The target is a Mur ligase domain-containing protein from Bacteroidota, possibly just one domain of it: MELGKINRVFFVGIGGIGMSALARYFAKRGQVVCGYDKTRTKLTEALEQEGILITYLDESSALPCAFLDHHEDTLIVYTPAIPKDSKILNHFRDKGFSLKKTFRSFRHH

The starting binder is a nanobody, numbered sequentially along its chain: QVQLQESGGGLVQAGGSLRLSCAASGSIFSIAVMGWYRQAPGKQREFVAISSDDFTLYAGSVKGRFTISRDNAKNTVYLQMNSLEPEDTAVYYCNVLLETTDYWGQGTQVTVSA

Co-folded model of the target and the binder:
Amino acid sequence: MELGKINRVFFVGIGGIGMSALARYFAKRGQVVCGYDKTRTKLTEALEQEGILITYLDESSALPCAFLDHHEDTLIVYTPAIPKDSKILNHFRDKGFSLKKTFRSFRHH
Amino acid sequence: QVQLQESGGGLVQAGGSLRLSCAASGSIFSIAVMGWYRQAPGKQREFVAISSDDFTLYAGSVKGRFTISRDNAKNTVYLQMNSLEPEDTAVYYCNVLLETTDYWGQGTQVTVSA
Repeated sequence: MELGKINRVFFVGIGGIGMSALARYFAKRGQVVCGYDKTRTKLTEALEQEGILITYLDESSALPCAFLDHHEDTLIVYTPAIPKDSKILNHFRDKGFSLKKTFRSFRHH
Repeated sequence: QVQLQESGGGLVQAGGSLRLSCAASGSIFSIAVMGWYRQAPGKQREFVAISSDDFTLYAGSVKGRFTISRDNAKNTVYLQMNSLEPEDTAVYYCNVLLETTDYWGQGTQVTVSA
């Protein structure tokens, strides 16, 4: 996919340390940022207090209205850890959104 | 407090290459998101590339020609620019986000002649 401009980013697995850092980056740049994670944590609560909408239910019915269309300027970022049968991830794939998988992090020392 | 200093800009003919460097004063966490932006005369600053530990993204106009990388041991982020075109002429800015704090460099000029 060639993206001239990204206006919306949805993170599937937003609660990871690397994913949350990317979410904050895009939000700081003024993009609309939302996400999904199966687990509510202090980190996901911090993101919500910063204005990022997060769903904890893996259902396409839980997606914010901003992510129902606008495929050409929307990026979906997901981790390798997301199950193949994720309903949210497969919804974005089936609807033709641009998906970008993160790659494995190197270890901290 | 982080200060960023870009280097590596200059004048180059179309088709040429340059490598920009951005050195940070202080430690950059391995999870910091780092990026490059550029501003051509009379235009708004635009996204070029970003990198985190496990993610990279490029503007469509530079994909395949530019490569962002970083060396955490040296607190340095790089932009390798190949197959340069006159339209790449701009001041290039380094950017780092550490948690919620945004840092910008002063910029380095890149000029690509026909």

All structures and binding outcomes here come from computed interfaces, not measurements.

Which way does predicted binding move when the binder takes S30R, D54R and D102N? Sharply downward. The variant has no reliable pose, so only the old contacts offer clues. In CDR2, D54 hydrogen-bonds to the target's F103 and S105, while in CDR3, D102 forms a salt bridge with the target's R29. Trading these acids for extra positive charge plausibly suits this basic surface poorly. The starting design remains the incumbent.

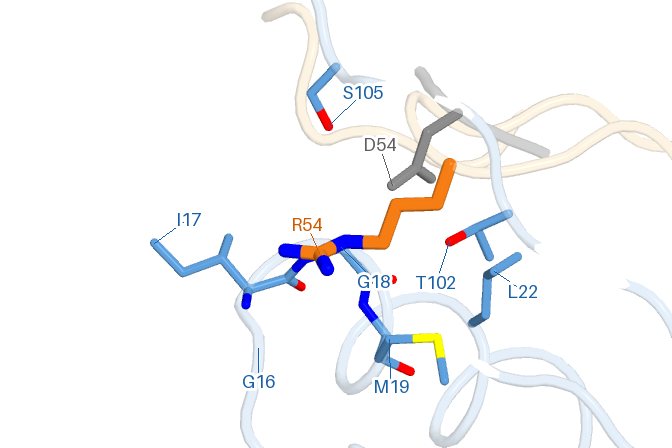
D54R laid onto the earlier pose, with the old side chain gray, the new one orange and target residues, including G18, T102 and S105, blue. Dashes in these pictures mark polar contacts in a single prediction; the description keeps to bonds found in a majority of the models.

Are S30I, S52F and F55L predicted to help or hurt binding? They hurt. F52 gains contact with the target's G18 and L22, but the smaller L55 no longer reaches its V77 and T102, and binder T56 loses a backbone hydrogen bond to target K100. The CDR2 losses may outweigh the gain.

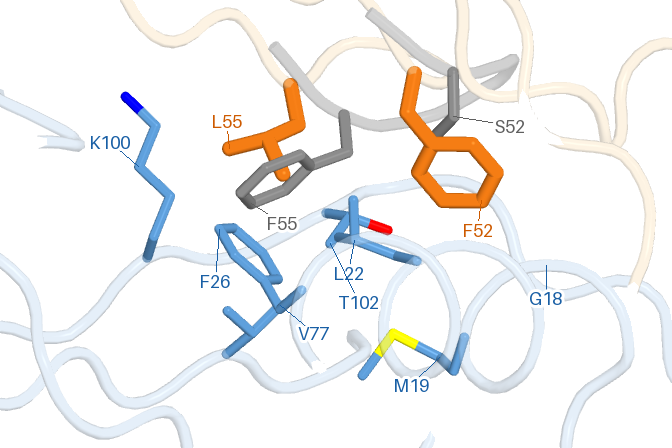
F55L and S52F near target G18, L22, V77 and K100.

Is the pair F55L and L97F predicted to be affinity-enhancing, affinity-reducing or neutral? Affinity-enhancing, and it becomes the incumbent. L55 retains only the target's L22. In CDR3, F97 meets the same target residues as leucine did, R24, Y25 and K28, but a ring may fit better against tyrosine and long basic side chains. Neither swap is tested alone, so the credit is shared.

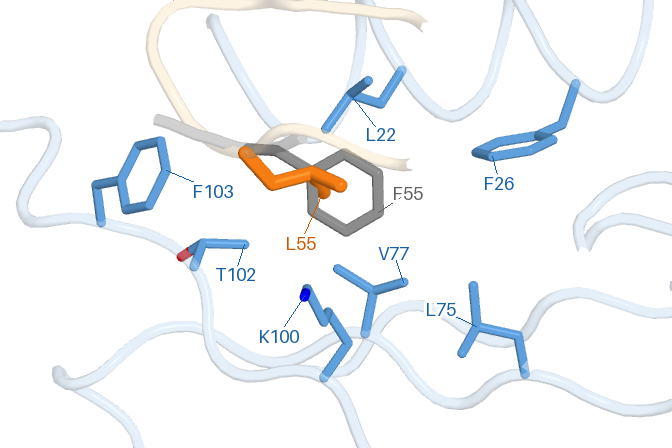
F55L beside target L22, F26, V77 and K100.

Would D54H, T56I and D102P be expected to bind better or worse than the incumbent? Far worse. H54 keeps the backbone bond to the target's F103, and I56 touches that residue as threonine did. Proline at 102, however, gives up the salt bridge to target R29, and binder T100 loses its bond to target K28. A disturbed CDR3 is a likely contributor.

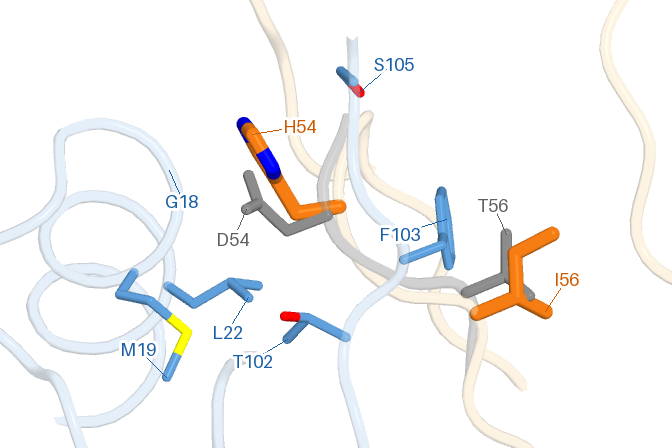
D54H and T56I near target G18, T102 and F103.

What affinity change is expected from L55F, Y58M and D102P? A large decrease. F55 recovers the target's V77, K100 and T102, and M58 gives up only a faint touch. But target R29 loses both its salt bridge to binder D102 and its hydrogen bond to binder N95, again suggesting that it needs polar partners.

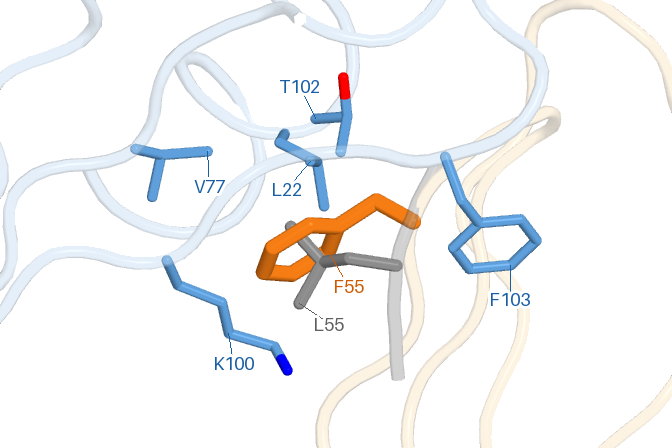
L55F among target L22, V77, K100 and T102.

Are S30N and V33F predicted to improve on the incumbent? No, they are a long step backward. Position 30 stays clear of the target. F33, in CDR1, adds the target's A21 to valine's contacts with L22 and Y25, while binder I31 leaves target I17. The ring may be too bulky against this helix, though the contacts alone hardly explain the drop.

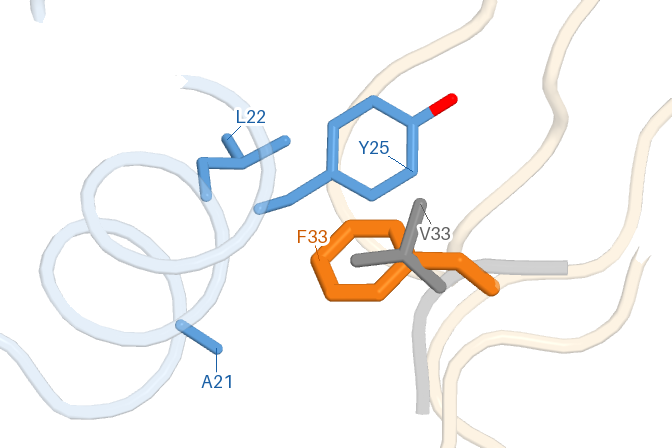
V33F against target A21, L22 and Y25.

In which direction do T56I, N95G and F97W send predicted binding? Steeply down, leaving no dependable pose to inspect. Glycine removes the side chain that bonds to the target's R29, and tryptophan may crowd the space by its R24, Y25 and K28. Either could unsettle CDR3.

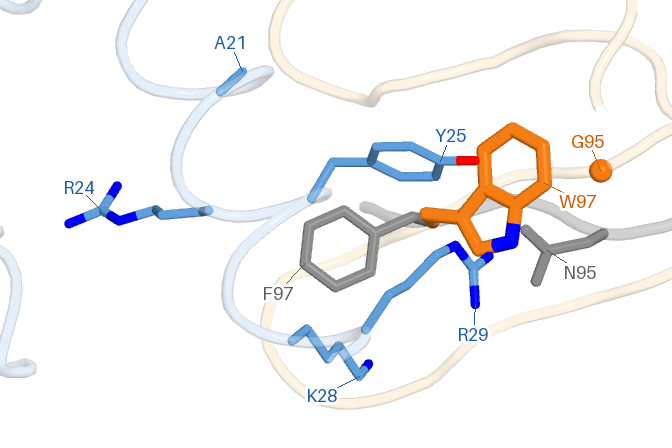
F97W and N95G near target R24, Y25, K28 and R29.

Do D54F, F97L and T100I help or hurt modelled binding? They hurt badly. F54 reaches the target's R104, and I100 preserves the backbone bond to its K28, but L97 no longer touches that lysine. Losing the ring at 97 or the acid at 54 could be responsible.

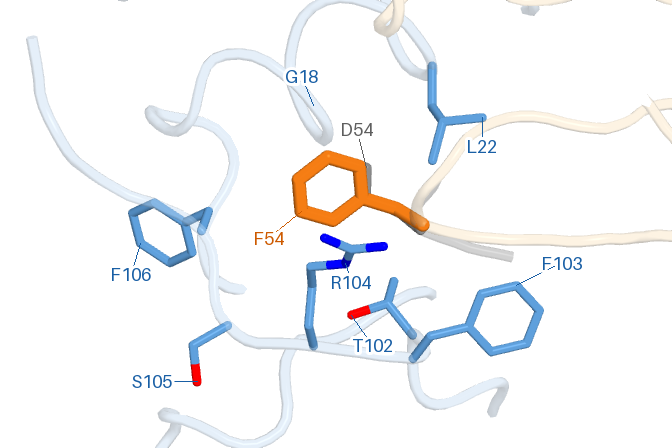
D54F near target G18, T102, F103 and R104.

How would the predictions classify I31S, D54I and N95K? As strongly affinity-reducing. S31 loosens its hold on the target's I17, while I54 gains its M19 and L22. K95 replaces a hydrogen bond to target R29 with a nearby positive charge, and binder D102's salt bridge disappears. Repulsion is a plausible cause.

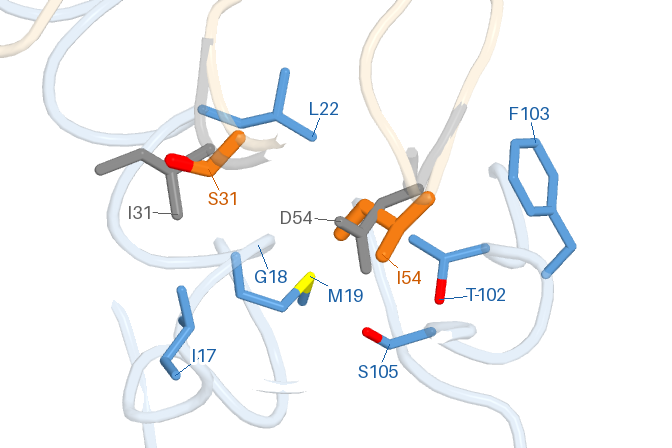
D54I and I31S near target I17, G18, M19 and L22.

Should S30G, F97V and T101D bind better or worse than the incumbent? Worse, by prediction. Neither G30 nor D101 makes steady contact. The short V97 keeps the target's Y25 but cannot reach R24 or K28, and binder Y37 loses its hydrogen bond to target R29. Position 97 seems to need more reach than valine offers.

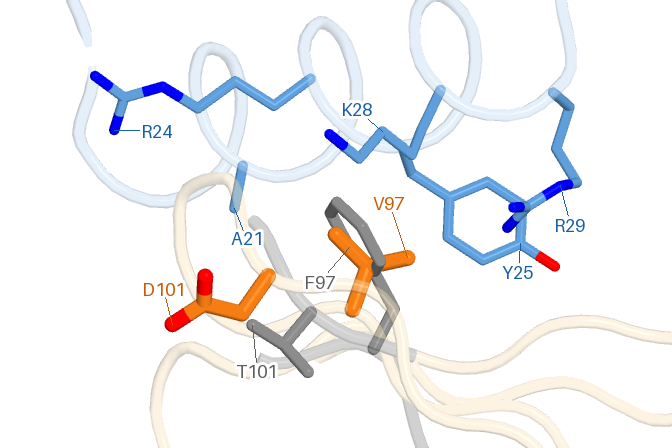
F97V and T101D near target R24, Y25 and K28.

What is the expected effect of S30L, I50V and L57S on affinity? A decrease. L30 picks up the target's H108 and V50 still meets its Y25, but S57 only grazes K100, which leucine lay against. Shrinking the hydrophobic side chains in CDR2 may leave the interface less well filled.

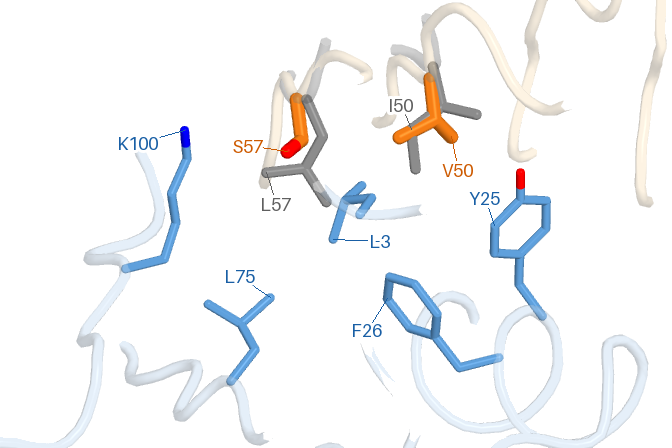
L57S and I50V near target L3, Y25 and K100.

Do the predictions make S30T, L55Q and Y58R an improvement? No, a major setback. Q55 leaves the target's L22 and hydrogen-bonds to its T102, while R58 skims K100 and F103. The pose shifts, and binder D54 loses its backbone bond to target F103. A polar side chain seems a poor substitute on the hydrophobic L22 patch.

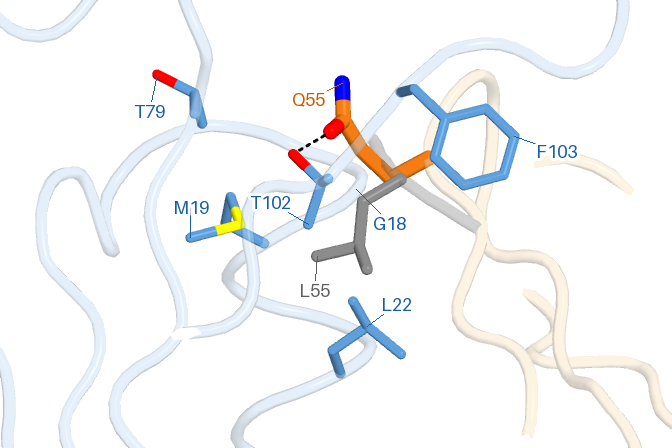
L55Q near target G18, L22 and T102, with the old binder laid onto the new pose.

Where does predicted binding go with S30N and L55R? Far down. N30 makes no steady contact, which points toward position 55. R55 abandons the target's L22 and brings positive charge near its R104. Again the pose shifts and binder D54 loses its backbone bond.

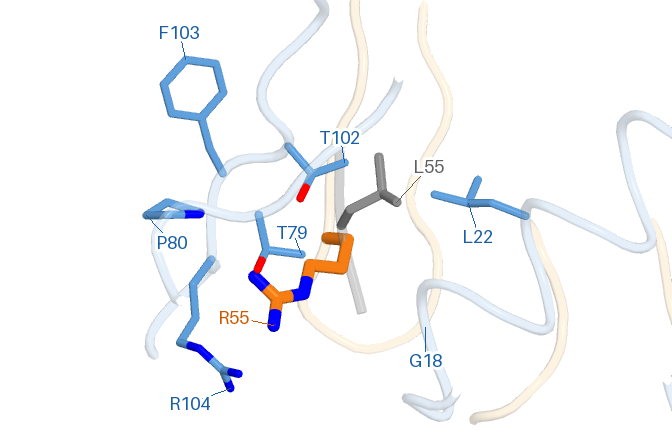
L55R near target L22, T79, T102 and R104, with the old binder laid onto the new pose.

Are I31S, S52L and L55F expected to help or hurt? They help, and this variant becomes the incumbent. S31 only brushes the target, but L52 settles against its G18, L22 and F103. F55 spans target L22, F26, V77, K100, T102 and F103, and its backbone bonds to T102, as does binder D54. Leucine and phenylalanine may fill this largely hydrophobic site together, though no swap is isolated.

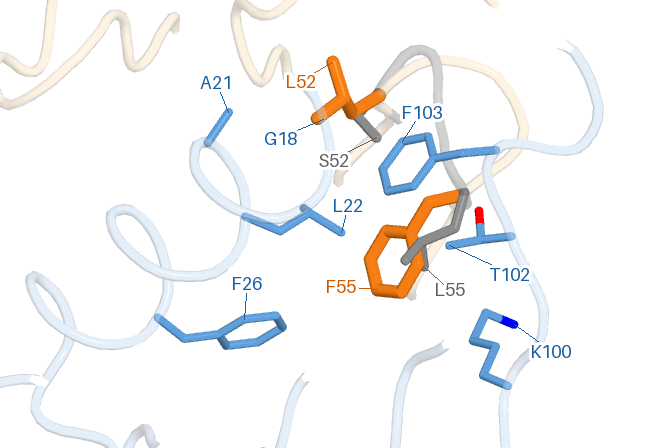
L55F and S52L among target G18, L22, F26 and F103.

Do D53N, F55Y and E99Q enhance, reduce or preserve predicted affinity? They reduce it greatly. N53 slips off the target's F103 and F106, and Y55 loses F26, V77, F103 and the backbone bond to T102. Q99, like glutamate, scarcely meets target R24. Tyrosine's hydroxyl may be unwelcome in this hydrophobic site, though the lost acids could also matter.

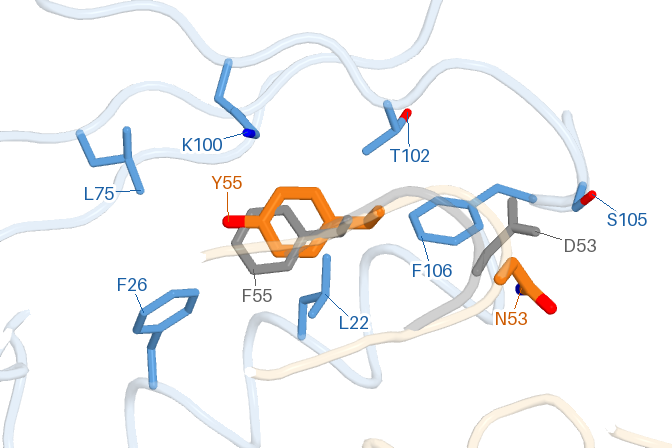
F55Y and D53N near target L22, F26, T102 and F106.

Would L52H, E99D and T100E fare better or worse than the incumbent in predicted binding? Worse. H52 bonds to the backbone of the target's G18 but loses F103, and binder D54 lets go of target T102. D99 makes no steady contact. E100 gains a salt bridge to target R24, yet also approaches the acidic E50. The new polar bonds apparently fail to repay those costs.

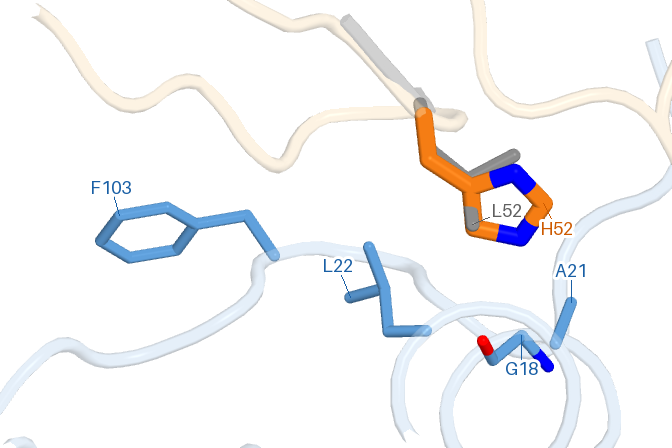
L52H near target G18, A21, L22 and F103.

What change in affinity is expected with V33L and F55N? A large decrease. L33 adds the target's A21. N55 bonds to the backbone of its F103 but leaves L22, F26, V77 and K100, and binder L52 loses L22 and F103 as well. The hydrophobic cluster seems to come apart without the ring.

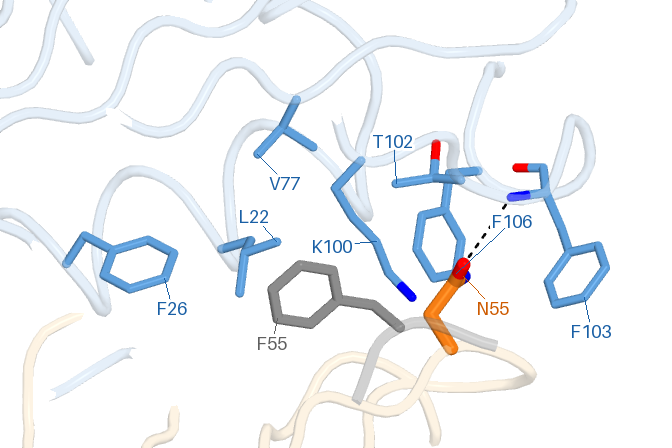
F55N near target L22, F26, T102 and F103.

The best design overall therefore comes from the trial of I31S, S52L and L55F. It differs from the start by I31S, S52L and L97F, has a confidently modelled interface, and is predicted to bind far better: QVQLQESGGGLVQAGGSLRLSCAASGSIFSSAVMGWYRQAPGKQREFVAISLDDFTLYAGSVKGRFTISRDNAKNTVYLQMNSLEPEDTAVYYCNVFLETTDYWGQGTQVTVSA

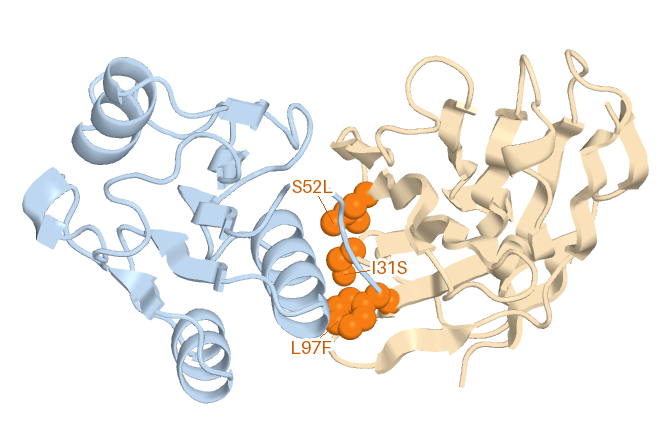
The final complex, with the target pale blue, the binder pale orange and side chains that differ from the start as orange spheres.

The predictions favor a hydrophobic CDR2, with binder L52 and F55 covering the target's L22 and F103, and L57 beside its I6 and F26. Leucine can serve at 55, but every variant with a polar or charged residue there does much worse. Next door, they favor keeping D53 and D54, the latter hydrogen-bonding to target T102 and the backbone of F103 and R104.

Along the target's helix, they favor binder V33 and I50 against Y25, and phenylalanine at 97 across R24, Y25 and K28. Target R29 is best served by hydrogen bonds from binder Y37 and N95 and by the acid of D102, which also pairs with K28. Since swaps always come in groups, each preference is an inference, but the predictions discourage extra bulk at 33, a short side chain at 57 or 97, removal of the acid at 102, and positive charge near the target's R29 or R104.